Sequence edits in a minibinder against a bacterial FMN reductase-like protein

The target is a bacterial NADPH-dependent FMN reductase-like domain-containing protein.

Target sequence: MSNIIILSSSVRTGRNSDRVALYFKKYMEENNLANAEIVDLNVYQFPIFNERLKFQPNPAPQTLEFAEKIKSSDGIVIVTPEYNGGYPAALKNVVDLLYDEWHRKPTAIATVSNGGFGGTQVITSLQFSLWKMKAWTVPAMFPVPKVQYAFDEQGNATDKAATDKRADAFIKELLWCIEATNRMKS

Starting binder sequence: MKEELEKLIEEGKRMKAIDIIMEYILEHGLYPMLGELQEAQEILNNLYAFDDAVNTFFEIKAQGVSTEQALEKAKPYIDSEKIYEDLVKEYQ

Predicted structure:
Amino acid sequence: MSNIIILSSSVRTGRNSDRVALYFKKYMEENNLANAEIVDLNVYQFPIFNERLKFQPNPAPQTLEFAEKIKSSDGIVIVTPEYNGGYPAALKNVVDLLYDEWHRKPTAIATVSNGGFGGTQVITSLQFSLWKMKAWTVPAMFPVPKVQYAFDEQGNATDKAATDKRADAFIKELLWCIEATNRMKS
Amino acid sequence: MKEELEKLIEEGKRMKAIDIIMEYILEHGLYPMLGELQEAQEILNNLYAFDDAVNTFFEIKAQGVSTEQALEKAKPYIDSEKIYEDLVKEYQ
Repeated sequence: MSNIIILSSSVRTGRNSDRVALYFKKYMEENNLANAEIVDLNVYQFPIFNERLKFQPNPAPQTLEFAEKIKSSDGIVIVTPEYNGGYPAALKNVVDLLYDEWHRKPTAIATVSNGGFGGTQVITSLQFSLWKMKAWTVPAMFPVPKVQYAFDEQGNATDKAATDKRADAFIKELLWCIEATNRMKS
Repeated sequence: MKEELEKLIEEGKRMKAIDIIMEYILEHGLYPMLGELQEAQEILNNLYAFDDAVNTFFEIKAQGVSTEQALEKAKPYIDSEKIYEDLVKEYQ
């Protein structure tokens, strides 16, 4: 069974994007799709990037732990809010911190907003950043508009049937890319 | 879709206009939507400005204040009186 990291990318007080991270963990586990682990940037509190991990003489143990989780994962779901038309500084910070860990990594993007656009303004810039890092951005999207109404604090979807249908399409595309990557290793 | 969005904006129904765009994105994808509205970027920018107001309102509400207080506190960040009126209409 594939190991998928759900990268929860907001460190702001009152963040609603964690609801979506919780939803994906429960969804994948309930349907026996993957071993899912939430990696929460709010827990790590990384300092502002000043040098890539590979060039740090004495990297912090937390940084090495994070890098190993990304590197050893079969795929990643990035859950990110939209801040001022872009993705959070905390997410950019860790994208810049790592390098080889992103290489050929199947990476699916879920975007979140309180407003009506569901964070879709993030998608083009994040896809470009990940493409530059040679990640494999999965050709599927999961925008979440009006997240404060769409999910509760425990990650339960208000309309579970409709949400699960969207998640099925989204996660299946990620799993297809993971399987393709596995076949290329044989 | 352009003419419908323009009418909704003129009627002060900006959230409905956004909902229509989101239905298109969910059905066809982000890049086809961007292509569809390529010559109507002003419409999209107008709706993004309203969406910014919505995001501000909910950021303030997350501090534990009432809806009325959040609307009042959001007003200085919203340059357009029409956008503020639509925000109030949507959430009051």

All structures and outcomes described here are computed predictions, and none has been checked by experiment.

The first variant carries the binder edits Ile18→Phe, Asn55→Thr and Glu59→Asp. In the starting design, which serves as the parent, Ile18 rests on target Gly116 and Phe117, Asn55 hydrogen-bonds to the target Gly115 backbone, and Glu59 forms a salt bridge with target Arg12. The edits are predicted to destabilize the complex greatly. No reliable binding geometry emerges; the ring may crowd the target loop, or the new polar side chains may miss their partners.

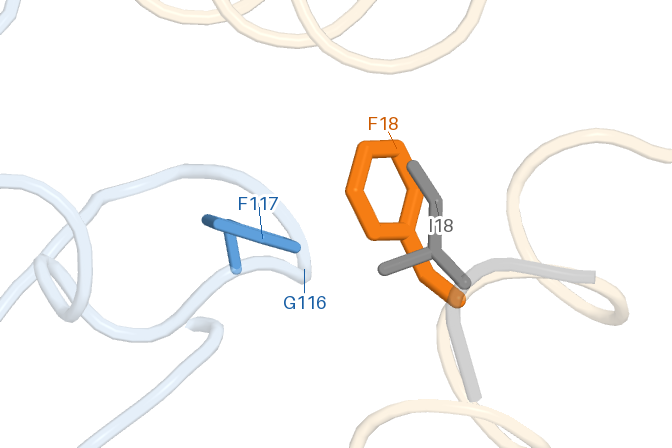
Ile18→Phe beside target Gly116 and Phe117, with the old side chain gray, the new one orange and target residues blue. Each close-up shows one of several predicted models, with close polar atoms joined by dashes; a bond that most other predictions lack is treated as absent in the text.

Met15→Tyr, Leu47→Val and Glu59→Met replace binder residues that touch target Gly116 and Lys146, Phe117, and Arg12, respectively. A large destabilization is predicted. The binder cannot be placed with confidence, possibly because methionine cannot form a salt bridge and valine has less reach than leucine.

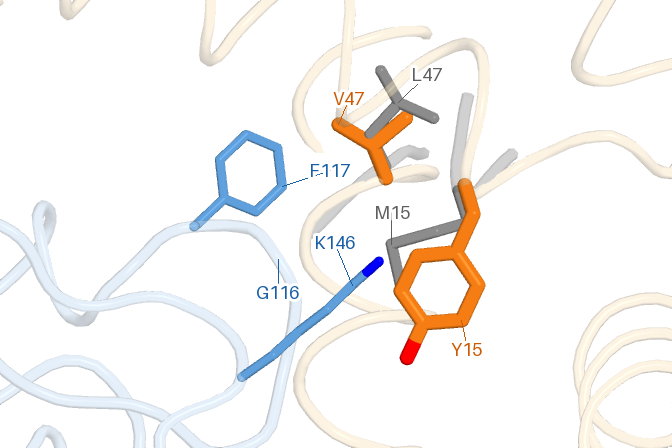
Met15→Tyr and Leu47→Val with target Gly116, Phe117 and Lys146.

The next variant combines Gln38→Ala, Asn46→Glu and Phe58→Trp. Of the old residues, only Phe58 steadily touches the target, at Asn114, Gln148 and Tyr149. This combination is predicted to stabilize the complex greatly and becomes the parent. Trp58 keeps the same neighbors and may cover them more fully with its larger ring, although its effect cannot be separated from the other edits.

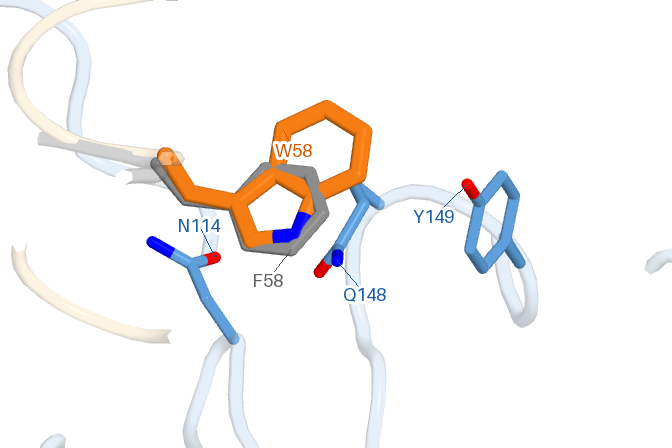
Phe58→Trp with target Asn114, Gln148 and Tyr149.

Ile18→Val alone trims a binder side chain lying against target Gly116 and Phe117. The edit is predicted to destabilize the complex. Valine touches the same residues, so the contacts do not explain the loss.

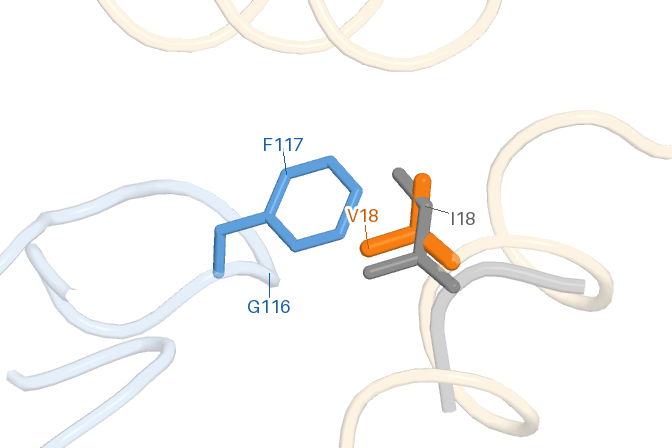
Ile18→Val with target Gly116 and Phe117.

Tyr91→Trp enlarges a residue in the binder's sixth helix that grazes target Tyr149. Predicted stability is essentially unchanged, and the parent is retained. Tryptophan makes equally marginal contact, which suggests that extra ring area gains little at this edge.

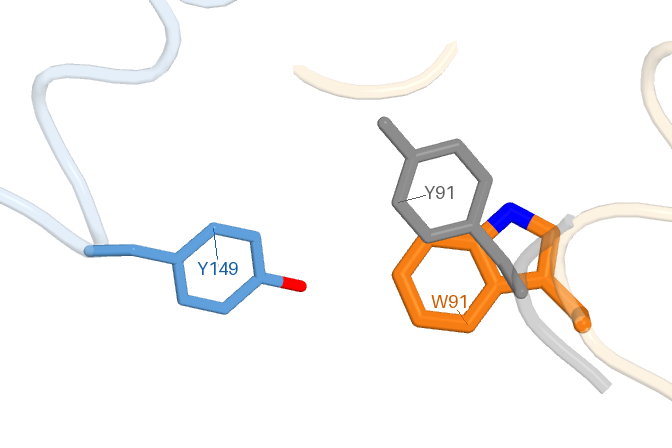
Tyr91→Trp with target Tyr149.

Ile18→Val, facing target Gly116 and Phe117, is then paired with Lys73→Glu, at a binder position without lasting target contact. The pair is predicted to destabilize the complex. Val18 keeps its neighbors and Glu73 gains none, so the contacts again leave the loss unexplained.

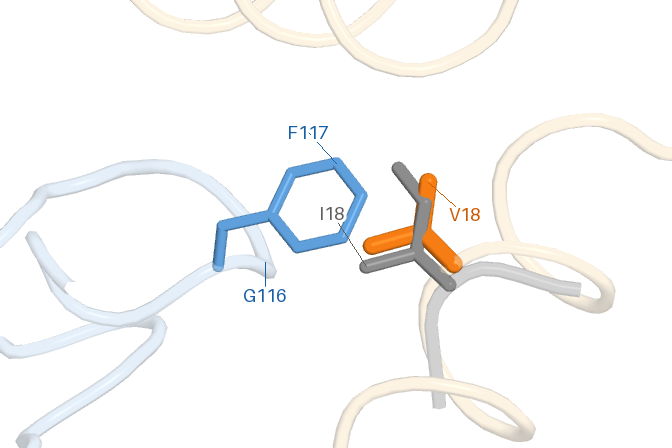
Ile18→Val beside target Gly116 and Phe117.

Met15→Trp, Trp58→His and Glu59→Thr alter the binder residues meeting target Lys146, the Asn114/Gln148/Tyr149 patch and Arg12, respectively. Together they are predicted to destabilize the complex severely. Trp15 adds contact with target Gly115 and Gly116, and His58 hydrogen-bonds to target Gln148. However, Thr59 only brushes target Arg12, and binder Asp19 loses its pairing with target Lys146. The lost salt bridges and smaller ring at position 58 probably outweigh the gains.

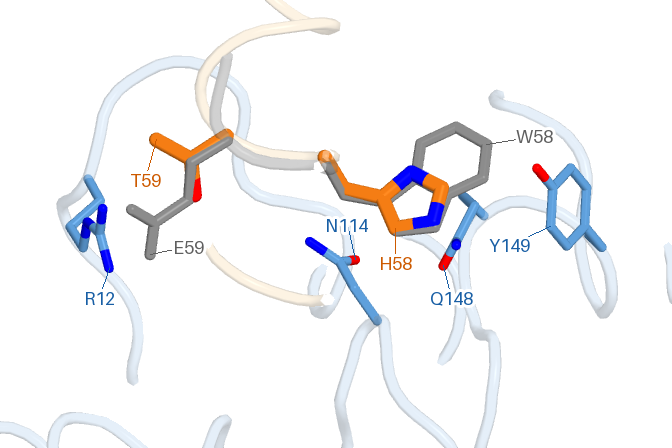
Trp58→His and Glu59→Thr with target Arg12, Asn114, Gln148 and Tyr149.

Another variant introduces Met15→Glu, Tyr48→Asn and Trp58→Thr. In the parent, Met15 touches target Lys146, Tyr48 meets target Phe117 and Gln121, and Trp58 covers the patch around target Gln148. The predicted result is a large destabilization. No dependable arrangement of the chains is found, plausibly because removing both aromatic side chains sacrifices too much packing surface.

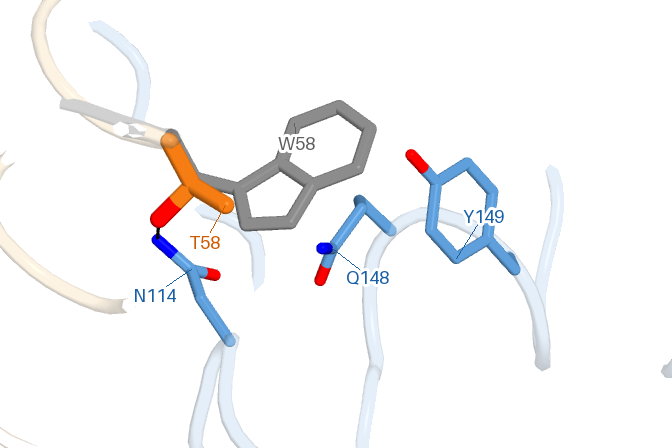
Trp58→Thr with target Asn114, Gln148 and Tyr149.

Gly29→Arg changes a binder loop residue that lightly touches target Met141. This edit alone is predicted to destabilize the complex greatly. The binder's placement becomes uncertain. Arginine may not fit here, or the loop may need backbone angles that glycine adopts more easily.

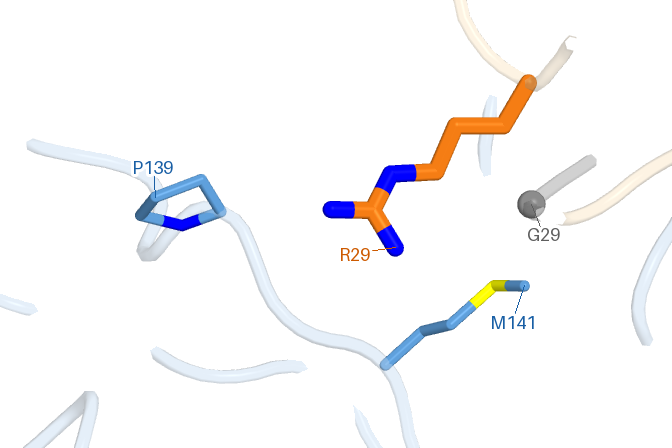
Gly29→Arg, overlaid on the parent's pose, with target Pro139 and Met141.

Met15→Tyr and Trp58→Ala replace the binder side chains against target Lys146 and the Asn114/Gln148/Tyr149 patch. The variant is predicted to destabilize the complex. Tyr15 still touches target Lys146, but Ala58 reaches only target Asn114. The binder's Asp19 salt bridge and Asn55 hydrogen bond also disappear, so the cost likely reflects both reduced packing and disturbance nearby.

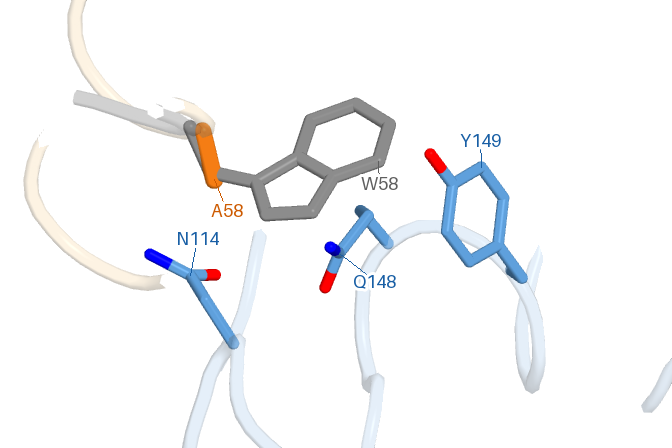
Trp58→Ala with target Asn114, Gln148 and Tyr149.

Met15→Gln, next to target Lys146, is combined with Ala40→His, at a binder loop position with no persistent target contact. These edits are predicted to stabilize the complex, and the variant becomes the parent. Gln15 still touches target Lys146, while His40 gains no partner. A polar amide of similar length to methionine may suit the lysine's surroundings, but the contacts do not establish which edit helps.

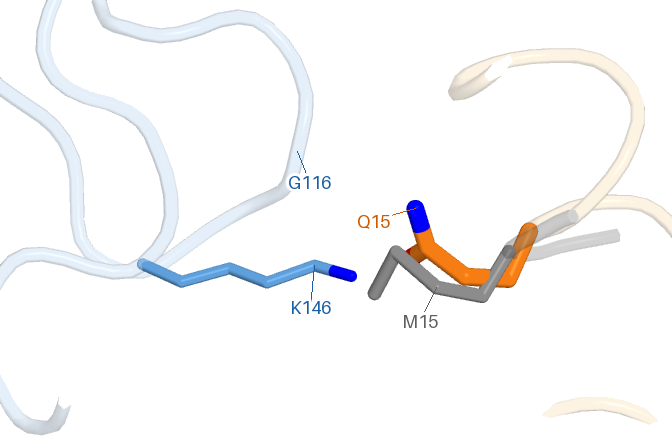
Met15→Gln with target Gly116 and Lys146.

Ile18→Lys and Tyr31→Gly come next. In the parent, Ile18 lies against target Gly116 and Phe117, while Tyr31 rests on target Thr124 and hydrogen-bonds to target Gln127. The pair is predicted to destabilize the complex severely. No trustworthy model of the bound state results. A charge beside the target's phenylalanine ring may be costly to bury, and glycine both removes the tyrosine side chain and may weaken the binder's third helix.

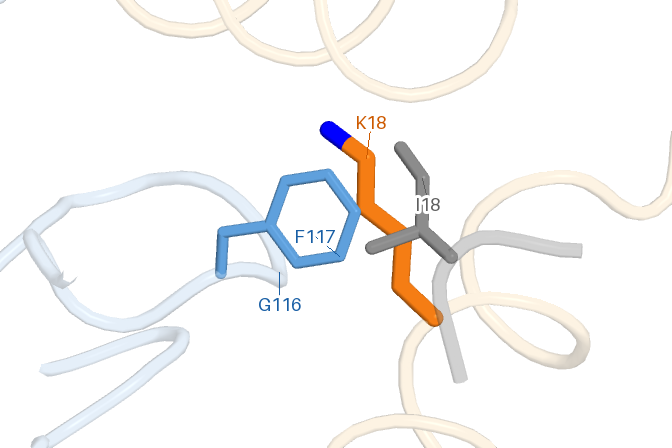
Ile18→Lys with target Gly116 and Phe117.

Asp19→Gln and Leu30→Arg change the binder's salt-bridge partner for target Lys146 and a leucine seated against target Ile123 and Met141. Strong destabilization is predicted. Neither new residue holds a target contact, and binder Tyr31 loses target Thr124 and Gln127. Breaking an ion pair while bringing charge to a hydrophobic patch probably loosens both regions.

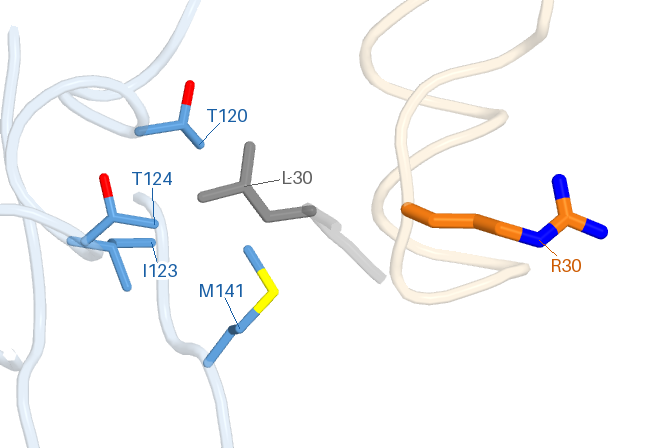
Leu30→Arg with target Thr120, Ile123, Thr124 and Met141.

Tyr48→Leu and Tyr91→Ser replace two binder tyrosines, the first in contact with target Phe117 and Gln121 and the second just reaching target Tyr149. The edits are predicted to destabilize the complex greatly. Leu48 keeps target Phe117 but not Gln121, Ser91 has no lasting partner, and binder Ile21 also loses its contact with target Phe117. The broad ring at position 48 may help organize the packing around that phenylalanine, although a contribution from position 91 cannot be excluded.

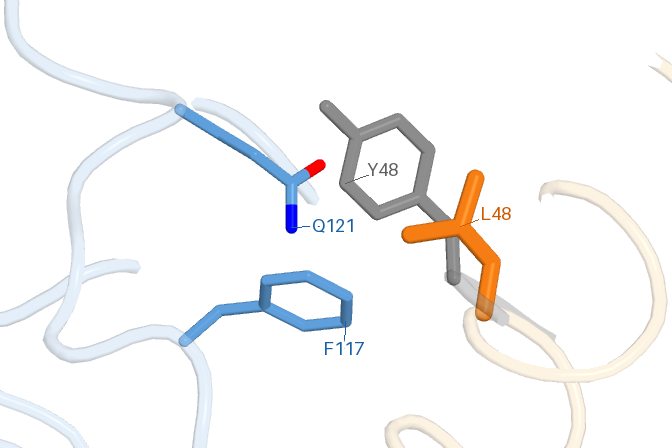
Tyr48→Leu with target Phe117 and Gln121.

In the variant carrying Met22→Leu and Leu34→Gln, the replaced methionine lies against target Phe117, Thr120 and Pro143, and the replaced leucine skims target Thr124. Destabilization is predicted. Leu22 keeps target Phe117 and Pro143 and trades Thr120 for Pro145, while Gln34 makes no sustained contact. Binder Tyr31 loses both its packing against target Thr124 and its hydrogen bond to target Gln127, suggesting that one or both edits unsettle the binder's third helix.

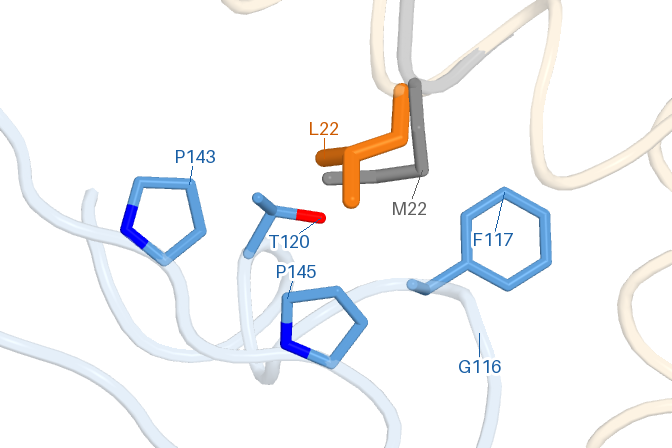
Met22→Leu with target Gly116, Phe117, Thr120, Pro143 and Pro145.

Ile18→Val is applied alone to the current parent, in which the isoleucine touches target Gly116 and Phe117. The edit is predicted to stabilize the complex, and the variant becomes the parent. Val18 keeps the same neighbors, as it does in the two earlier variants that fare worse, so the contacts do not account for the reversal. The parent now carries Gln15 and His40, and since position 15 lies about one helical turn from position 18, it may change which side chain fits best. Variation between predictions is also possible.

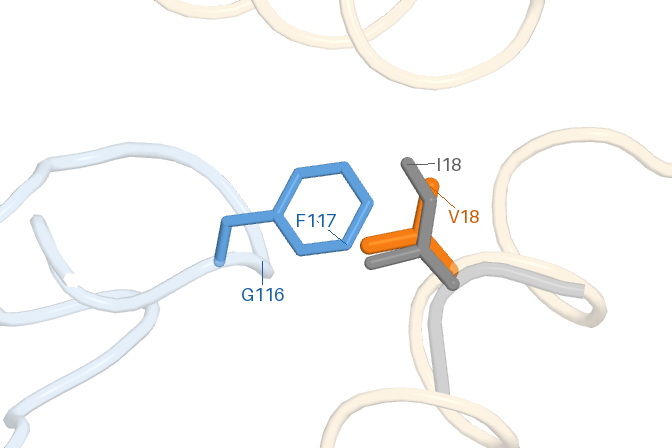
Ile18→Val next to target Gly116 and Phe117.

Leu47→Ile, Asp51→Gly and Glu59→Ala all fall in the binder's fourth helix. Leu47 touches target Phe117, Asp51 lies against target Gly115 and Phe117 and hydrogen-bonds to the target Gly116 backbone, and Glu59 pairs with target Arg12. This set is predicted to destabilize the complex greatly. The binder has no well-defined position on the target, perhaps because the edits remove both a hydrogen bond and a salt bridge while placing a flexible glycine within a helix.

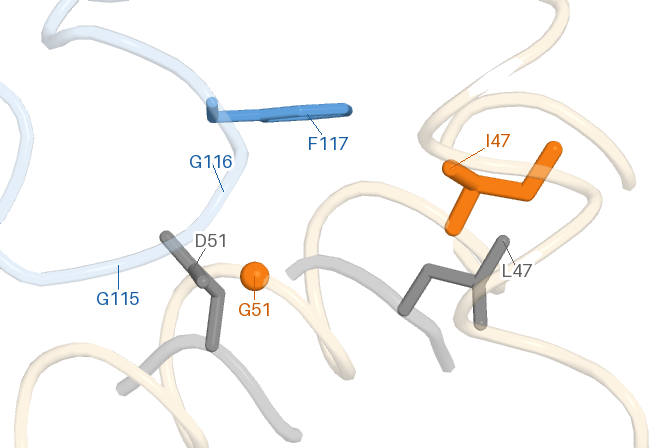
Asp51→Gly and Leu47→Ile with target Gly115, Gly116 and Phe117.

The best design overall carries Met15→Gln, Ile18→Val, Gln38→Ala, Ala40→His, Asn46→Glu and Phe58→Trp. Together these edits are predicted to stabilize the complex greatly relative to the starting design, and the interface is modeled with confidence.

Final binder sequence: MKEELEKLIEEGKRQKAVDIIMEYILEHGLYPMLGELAEHQEILNELYAFDDAVNTFWEIKAQGVSTEQALEKAKPYIDSEKIYEDLVKEYQ

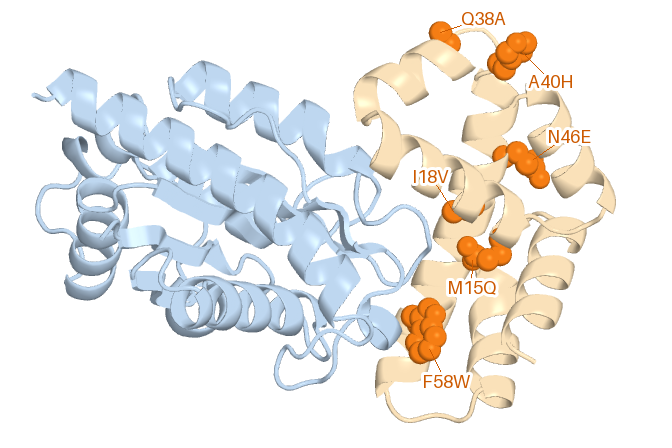
The whole final complex, with the target pale blue, the binder pale orange and the side chains that differ from the start as orange spheres.

The predictions favor a binder that surrounds target Phe117 with nonpolar and aromatic side chains, supplied here by Val18, Ile21, Met22, Leu47 and Tyr48. Position 18 suits valine or isoleucine, with the preference apparently depending on the rest of the sequence. Binder Ile25, Leu26 and Leu30 extend this hydrophobic surface over target Ile123, Met141 and Pro143, and binder Tyr31 adds packing against target Thr124 and a hydrogen bond to target Gln127. A large aromatic ring appears best at position 58, against target Asn114, Gln148 and Tyr149, although that position is never edited alone.

Among polar contacts, the predictions favor keeping binder Asp19 and Glu59 as acidic partners for target Lys146 and Arg12, and binder Asp51 and Asn55 as hydrogen-bond partners for the target backbone at Gly116 and Gly115. Glutamine is accommodated at binder position 15, and a larger ring at 91 brings no predicted gain. The clearest single edit to avoid is arginine in place of binder Gly29. Variants with combined edits also argue against positive charge at binder positions 18 and 30, aromatic rings at 15 and 18, smaller side chains at 48 and 58, and removal of the acidic groups that face the target.